# Reshaping a minibinder against a Bacteroides DUF892 protein

Target, a Bacteroides DUF892 family protein or one domain of it: MDFIISCDLLTEKMDNYRATLSQEELNEISHNMNNVDFVLKLVKKAGVQNEINQIVEARERLNKSTKFSQLNSKEVDMLFYDYTKPAKHTVMLLKKREENTKEGCYEALLKELEMSYSTYYAMMALCDSEPIPALCQMSAETFLQKAKEIAAENYKNCMDKVRRVFL

Starting minibinder, 86 residues: MSRVVVERYDRRGRRKGSFYIPGNPEAQLLLALLMAYYLFADEDEDDEVVFYAEDERGRREELFRMTVRQLKEFVRKLARELRGRQ

Here is the predicted structure of the unmutated complex.
Amino acid sequence: MDFIISCDLLTEKMDNYRATLSQEELNEISHNMNNVDFVLKLVKKAGVQNEINQIVEARERLNKSTKFSQLNSKEVDMLFYDYTKPAKHTVMLLKKREENTKEGCYEALLKELEMSYSTYYAMMALCDSEPIPALCQMSAETFLQKAKEIAAENYKNCMDKVRRVFL
Amino acid sequence: MSRVVVERYDRRGRRKGSFYIPGNPEAQLLLALLMAYYLFADEDEDDEVVFYAEDERGRREELFRMTVRQLKEFVRKLARELRGRQ
């Protein structure tokens, strides 16, 4: 919550500060944001020191939190459930019974991946309407990575069934 | 609608991650830097993070780039200086 509020307030303050600047000053900002000394001056003029500190501290707390590092894919989905609803539906539709052949396993993998990417793009498109699109996009990236892991596991299990004949 | 686009590439040039922030670069680049740190700080330090301005017609202009290592150093220095401790 403090993180999201800090991002919103940072954006609002930067937009207000931007509105006071000449075109030359705006061009300077666009081309100097990789210079820490320039950014330090900008931050002080715009009055966003607290917002930056809150965002950085939130990331540092994330690195030290055992809850986040121990979350499974279901718990990650619950954290961002509004962004993953289409993904859950699509994954469930892709869990058809697979044919017990090498070609059948591979075709199921390709279909599962195709639907996962389609769902990812749908999630990314929904992010345009969010207050902080980058968090929404992170949820879509997380879905895609988990969907690819699930697809790989399903493919392995399918292929294991095909190979069991040799005993 | 104009926006800031941030993309991360590995050393072979393969895109490994992407996000965007709607709005003018002058207002949104600072958040873009912080979000890149937030999202990418644990990634391969040699990956490159590229910041673009994209206009309403979809035309992109690269503004600058940093490795993940450089991005981490940049943001950590920024935070340290803002706390007033050196």

The site is mostly helical. The binder's first helix lies across target Phe3, Met14, Arg18, Met33 and Arg59. Its fourth strand meets the target loop around Asn34, and its second helix covers target Val36, Leu40 and Ile52.

All structures and outcomes here are computed, and none has been confirmed by experiment. Each mutant is built from and compared with the reference, the best design so far. Substitutions are always in the binder and come in pairs, so neither partner can be judged alone.

## p.Leu31Arg and p.Tyr37Leu

In the first helix, Leu31 rests on target Cys7 and Leu10, and Tyr37 on target Arg59. What would you expect from these substitutions?

Result: Expect weaker binding. The binder shifts. Arg31 forms a salt bridge to target Asp8 and a hydrogen bond to Thr11 but leaves Leu10, while Leu37 only grazes target Arg59. The polar gains may not repay the lost packing.

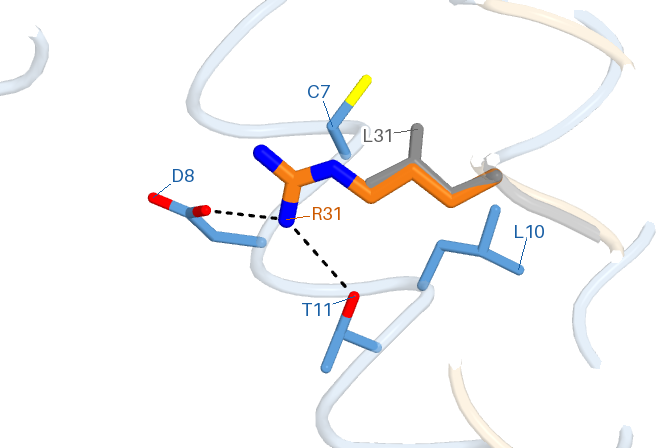
p.Leu31Arg near target Cys7, Asp8, Leu10 and Thr11, with the old binder overlaid on the new pose (old side chain gray, new orange, target blue). Only one of the repeated predictions is pictured each time, with dashes for its possible hydrogen bonds; a bond that most other predictions lack is treated as absent in the text.

## p.Phe64Leu and p.Leu82Phe

Phe64, on the fourth strand, touches target Met33 and Asn34. Leu82, on the second helix, meets target Leu40, Val43, Gln49 and Ile52. Is swapping them worth it?

Result: Probably not; binding is predicted to fall. Leu64 keeps the same partners, but Phe82 trades target Ile52 for Lys44, and binder Leu78 also loses Ile52. The ring may be too bulky here.

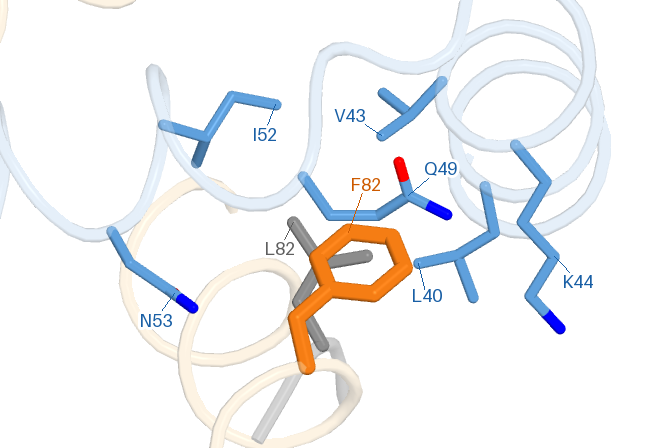
p.Leu82Phe among target Leu40, Val43, Lys44, Gln49 and Ile52.

## p.Leu39Met and p.Phe64Tyr

Leu39, in the first helix, has no steady target contact, while Phe64 lies on target Met33 and Asn34. Should this pair be avoided?

Result: Yes, predicted binding drops. Met39 reaches target Met138 and Glu141, and Tyr64 hydrogen-bonds to the target backbone at Ser30, Asn32 and Met33. However, contacts with target Met14 and Arg18 are lost elsewhere, which may outweigh these gains.

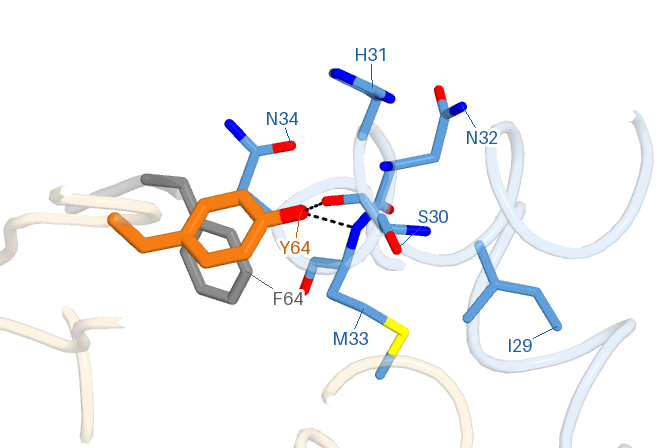
p.Phe64Tyr beside target Ser30, Asn32, Met33 and Asn34.

## p.Tyr38Phe and p.Leu82Asn

Tyr38, in the first helix, contacts target Phe3, Ala58, Arg59 and Leu62. Leu82 covers the patch around target Ile52. What would you expect from this mutant?

Result: Expect roughly unchanged binding, so the reference stays. Phe38 keeps all those partners except Leu62, suggesting the hydroxyl is dispensable. Asn82 exchanges hydrophobic packing for hydrogen bonds to target Asn53 and the Gln49 backbone.

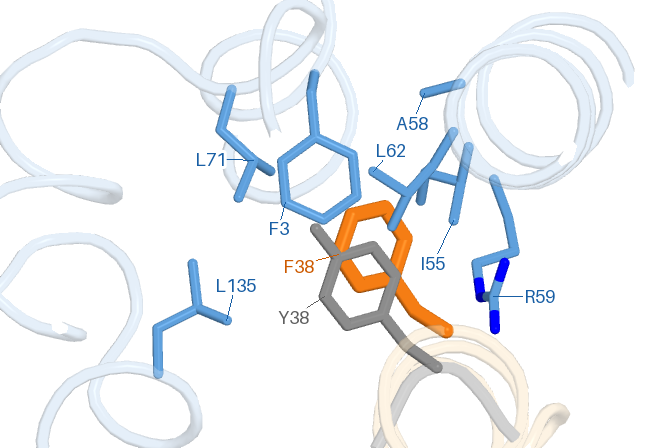
p.Tyr38Phe near target Phe3, Ala58, Arg59 and Leu62.

## p.Leu29Ser and p.Arg83Leu

Leu29, in the first helix, leans on target Ser30 and Met33. Arg83, in the second, just brushes target Asn53, Val56 and Glu57. Are these substitutions worth making?

Result: Probably not; a large fall in binding is predicted. Ser29 retains only target Met33, and Leu83 touches Asn53. The binder moves, breaking its Asp42 salt bridge to target Arg59. Leucine's nonpolar bulk at 29 may help seat the helix.

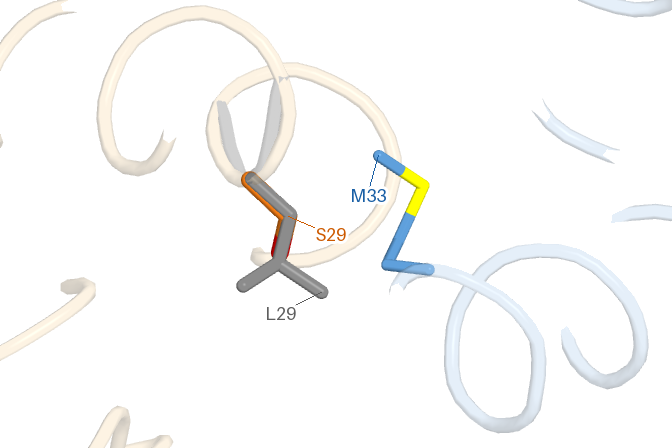
p.Leu29Ser beside target Met33, with the old binder overlaid on the new pose.

## p.Tyr38Lys and p.Lys77Ala

Tyr38 spans target Phe3, Ala58, Arg59 and Leu62, while Lys77, in the second helix, rests on target Val36. Should this combination be avoided?

Result: Yes, predicted binding drops sharply. The pose changes, Lys38 loses target Ala58 and Leu62, and Ala77 hardly reaches Val36. Since phenylalanine is tolerated at 38, the ring may matter, and lysine also brings positive charge beside target Arg59.

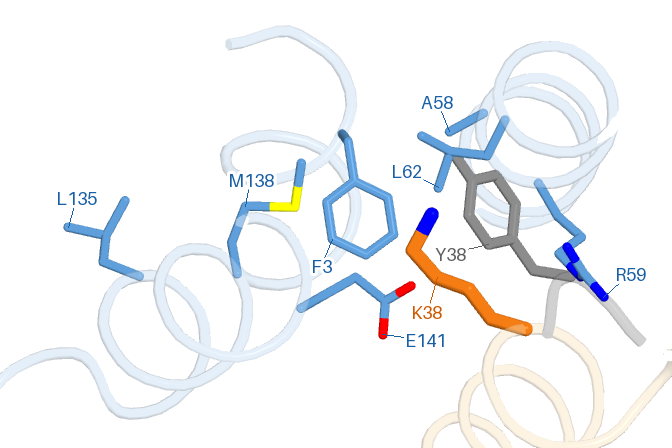
p.Tyr38Lys near target Phe3, Ala58, Arg59 and Leu62.

## p.Gly17Ser and p.Leu34Phe

Gly17, on the second strand, makes no lasting target contact. Leu34, in the first helix, sits against target Ile52 and Ile55. What would you expect on replacing both?

Result: Weaker binding is likely. Ser17 adds no contact, and Phe34 trades target Ile55 for Val56. The binder shifts and its Leu78 leaves target Ile52, suggesting that the ring crowds this patch.

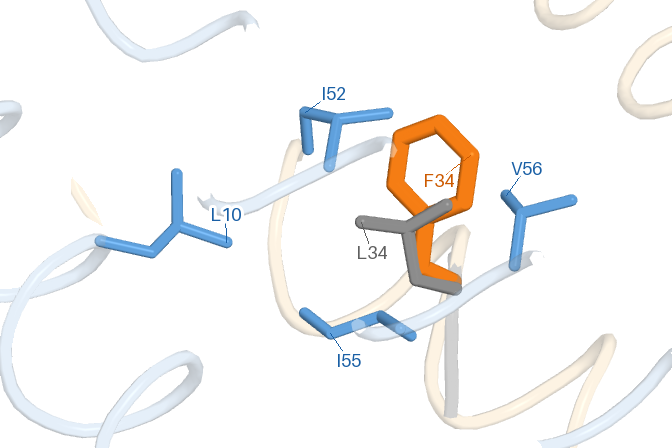
p.Leu34Phe near target Ile52, Ile55 and Val56.

## p.Glu26Met and p.Leu78Tyr

Glu26, early in the first helix, touches target Leu26 and forms a salt bridge with Arg18. Leu78, in the second, contacts target Val39, Leu40 and Ile52. Is this pair worth trying?

Result: Probably not; binding is predicted to fall steeply. Met26 adds packing on target Ile29 and Ser30 but cannot pair with Arg18's charge. Tyr78 trades target Val39 for Val43. The missing salt bridge or the larger side chain could be responsible.

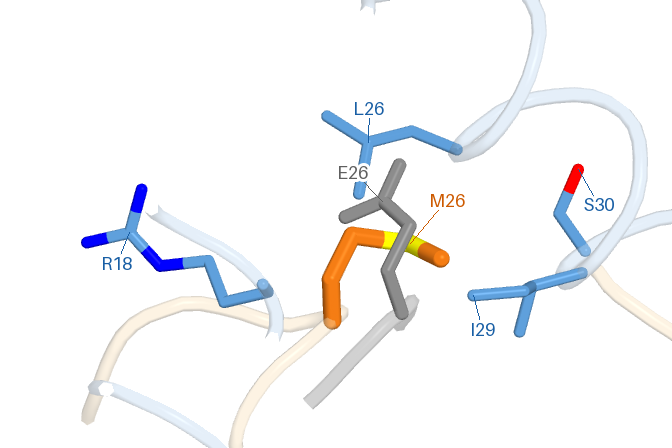
p.Glu26Met among target Arg18, Leu26, Ile29 and Ser30.

## p.Asn24Tyr and p.Arg60Val

Asn24, in the loop before the first helix, touches target Arg18. Arg60, on the fourth strand, has no steady partner on the target. Should these substitutions be avoided?

Result: No, predicted binding improves, and this mutant becomes the reference. Tyr24 stays on target Arg18, where a ring could offer the arginine a broader surface. Val60 makes no steady contact. Binder Glu26 gains target Ile29, and binder Tyr37 hydrogen-bonds to target Glu60.

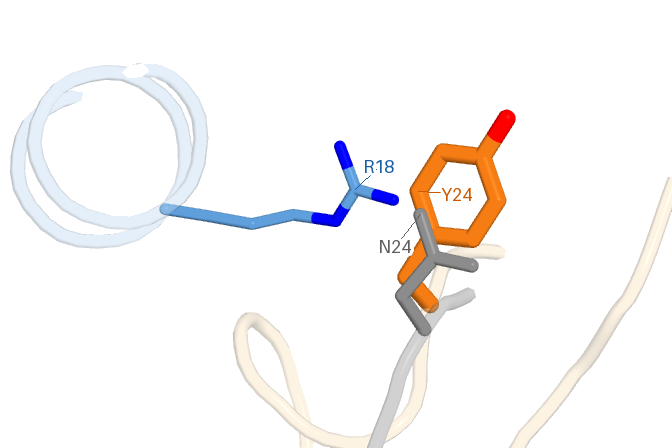
p.Asn24Tyr beside target Arg18.

## p.Phe19Tyr and p.Ala79Met

Phe19, on the second strand, touches target Thr84, and Ala79, in the second helix, touches target Val56. What would you expect from enlarging both?

Result: Expect about the same binding, with no change of reference. Tyr19 loses its contact, while Met79 adds target Asn53. In a shifted pose, binder Arg83 pairs with target Glu60 as binder Tyr37 lets go. Gains and losses seem to cancel.

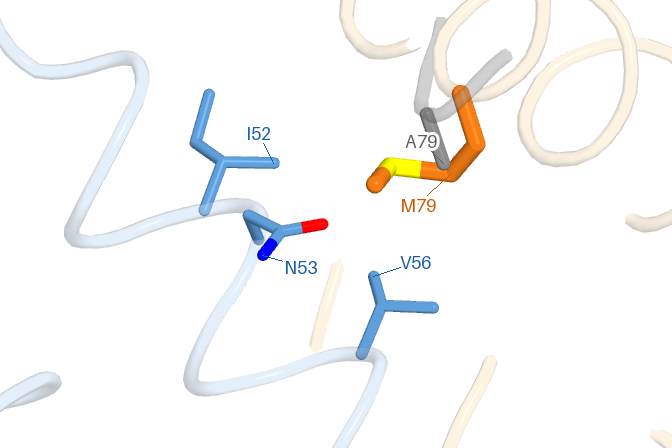
p.Ala79Met near target Ile52, Asn53 and Val56, with the old binder overlaid on the new pose.

## p.Ala41Tyr and p.Phe74Ser

Loop residue Ala41 grazes target Arg59. Phe74, in the second helix, covers target Asn34, Asn35, Val36 and Val39. Is this pair worth it?

Result: Not for binding; little change is expected, and the reference stands. The binder shifts, and Ser74 keeps only target Val36. Tyr41 packs against target Arg59 and Asn63, and binder Lys77 pairs with target Asp37, perhaps compensating.

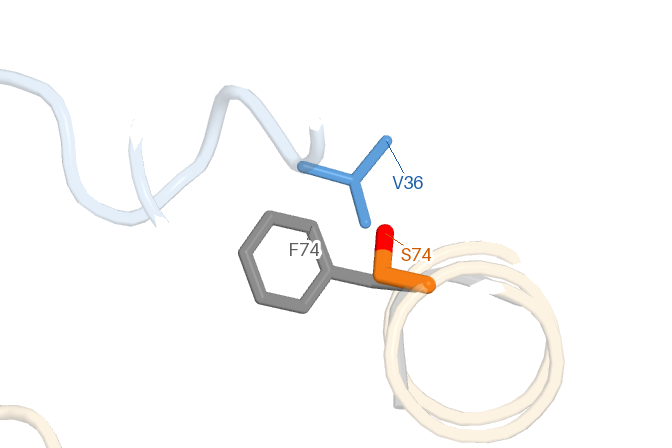
p.Phe74Ser beside target Val36, with the old binder overlaid on the new pose.

## p.Glu26Met and p.Ala41Val

Glu26 now contacts target Leu26 and Ile29, hydrogen-bonds to Ser30 and keeps its Arg18 salt bridge. Ala41 skims target Arg59. Should this mutant be avoided?

Result: Yes, predicted binding is much weaker. Val41 still only skims target Arg59. As the pose changes, Met26 spreads onto target Met14, Tyr17, Leu21 and Leu42 but loses the polar bonds, and binder Tyr24 leaves target Arg18. Both Met26 mutants fare badly, which points to the glutamate's importance.

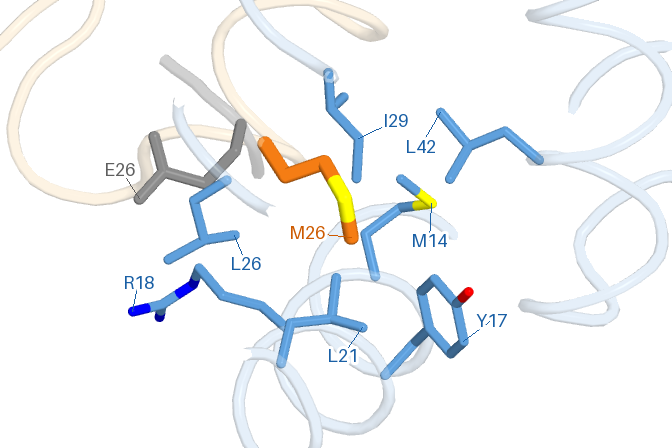
p.Glu26Met among target Met14, Tyr17, Arg18, Leu21, Ile29 and Leu42.

## p.Glu61Arg and p.Leu82Val

Glu61, on the fourth strand, lightly touches target His31. Leu82 still meets target Leu40, Val43, Gln49 and Ile52. What would you expect from these substitutions?

Result: Expect stronger binding; this mutant is the new reference. Arg61 has no steady contact, and Val82 keeps only target Gln49. Binder Arg83 gains a hydrogen bond to target Asn53 and a salt bridge to Glu60, which binder Tyr37 releases. A smaller residue at 82 may let the helix settle, consistent with the asparagine and phenylalanine mutants.

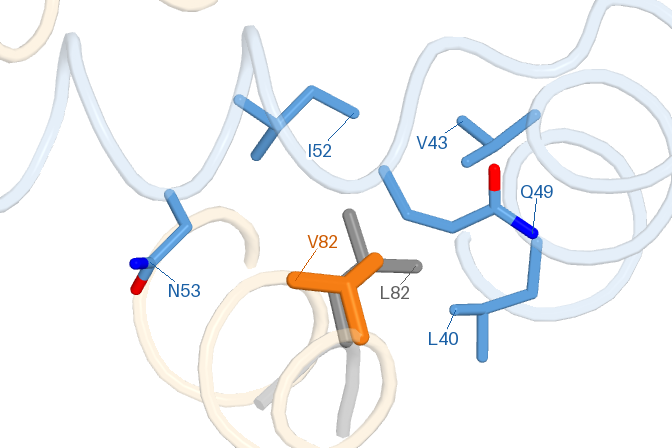
p.Leu82Val near target Leu40, Val43, Gln49, Ile52 and Asn53.

## p.Leu63Phe and p.Phe74Tyr

Leu63, on the fourth strand, brushes target Ser30, while Phe74 lies over target Asn34, Asn35, Val36 and Val39. Are these substitutions worthwhile?

Result: Not for binding, which is predicted to stay about level, so the reference remains. With the binder shifted, Phe63 packs against target Ser30. Tyr74 hydrogen-bonds to the target Met33 backbone but loses Asn35 and Val39, apparently an even trade.

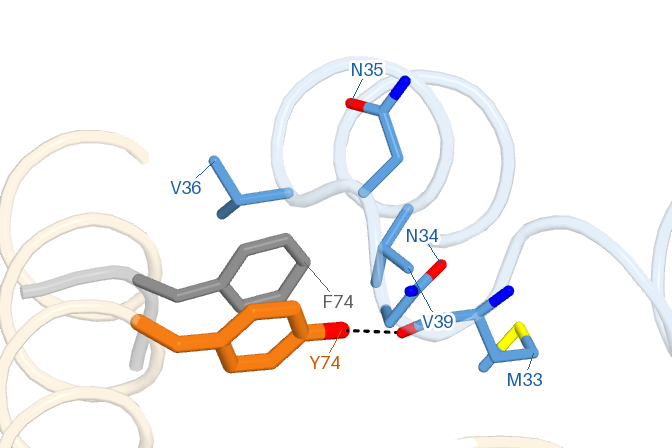
p.Phe74Tyr near target Met33, Asn34, Val36 and Val39.

## p.Leu29Arg and p.Tyr37Val

In the first helix, Leu29 rests on target Met33 and Tyr37 on target Arg59. Should this pair be avoided?

Result: Yes, a large drop in binding is predicted. Arg29 keeps target Met33 and hydrogen-bonds to the Ser30 backbone, but Val37 scarcely reaches Arg59 and the binder moves. As with serine, a polar residue at 29 may suit this spot poorly, though shrinking Tyr37 could also contribute.

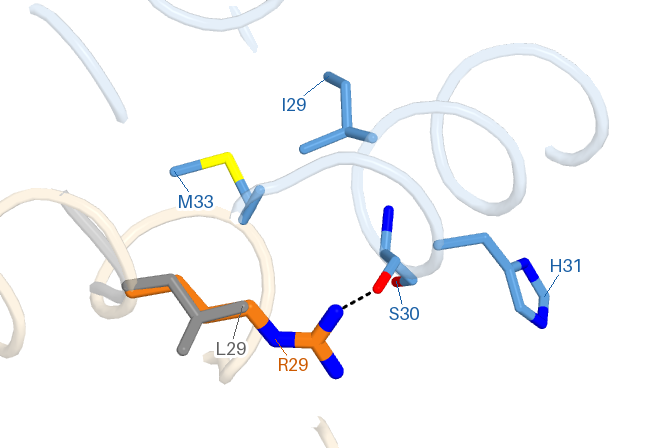
p.Leu29Arg near target Ser30 and Met33, with the old binder overlaid on the new pose.

## p.Arg8Asn and p.Phe74Ile

Arg8, on the first strand, has no steady target contact. Phe74 covers target Asn34, Asn35, Val36 and Val39. What would you expect from this mutant?

Result: Expect stronger binding, making this the reference. Asn8 adds no contact, and Ile74 keeps target Asn34, Val36 and Val39. The pose shifts: binder Gln28 hydrogen-bonds to target Thr11, while binder Tyr37 leaves target Arg59. Compact, branched isoleucine may fit the valines better than a ring, though the contacts alone do not explain the gain.

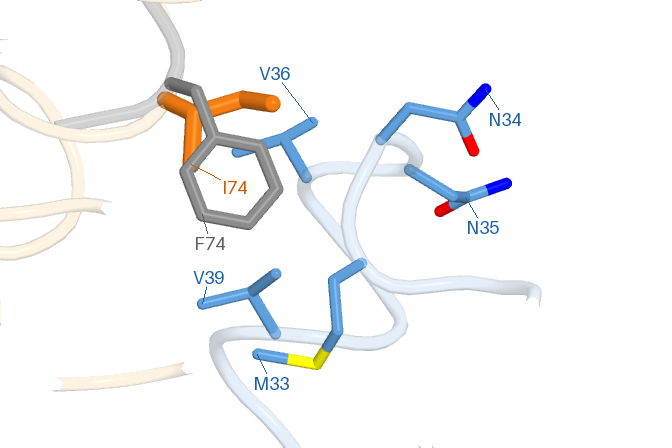
p.Phe74Ile near target Asn34, Val36 and Val39, with the old binder overlaid on the new pose.

## The final design

The best design carries p.Arg8Asn, p.Asn24Tyr, p.Arg60Val, p.Glu61Arg, p.Phe74Ile and p.Leu82Val. It is predicted to bind far better than the start, with a confidently modelled interface.

Final sequence: MSRVVVENYDRRGRRKGSFYIPGYPEAQLLLALLMAYYLFADEDEDDEVVFYAEDERGRVRELFRMTVRQLKEIVRKLAREVRGRQ

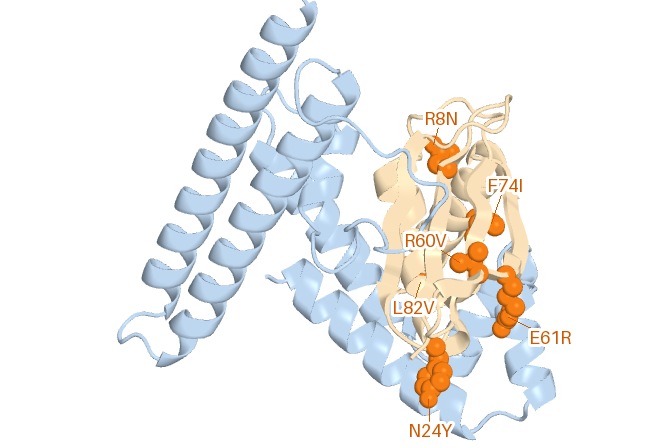
The final complex, with the target pale blue, the binder pale orange and side chains that differ from the start as orange spheres.

## What this target wants

Allowing for the paired substitutions, the predictions favor a first helix with glutamate at 26 and a neighboring tyrosine at 24, both facing target Arg18. They favor leucines at binder positions 29, 31 and 34, against target Met33, Cys7 and Ile55, and an aromatic ring at 38, against target Phe3 and Arg59. On the fourth strand, Phe64 remains the preferred partner for the target loop around Asn34.

On the binder's second helix, the predictions favor moderate, aliphatic side chains: isoleucine at 74, leucine at 78 and valine at 82, covering the target from Val36 to Ile52. Beside them, binder Arg83 pairs with target Glu60.

The predictions argue against removing the charge at binder position 26, placing polar residues at 29 or 31, putting lysine at 38, shrinking Tyr37, or adding rings at 34, 78 or 82. Extra hydrogen bonds alone are no reason to expect stronger binding.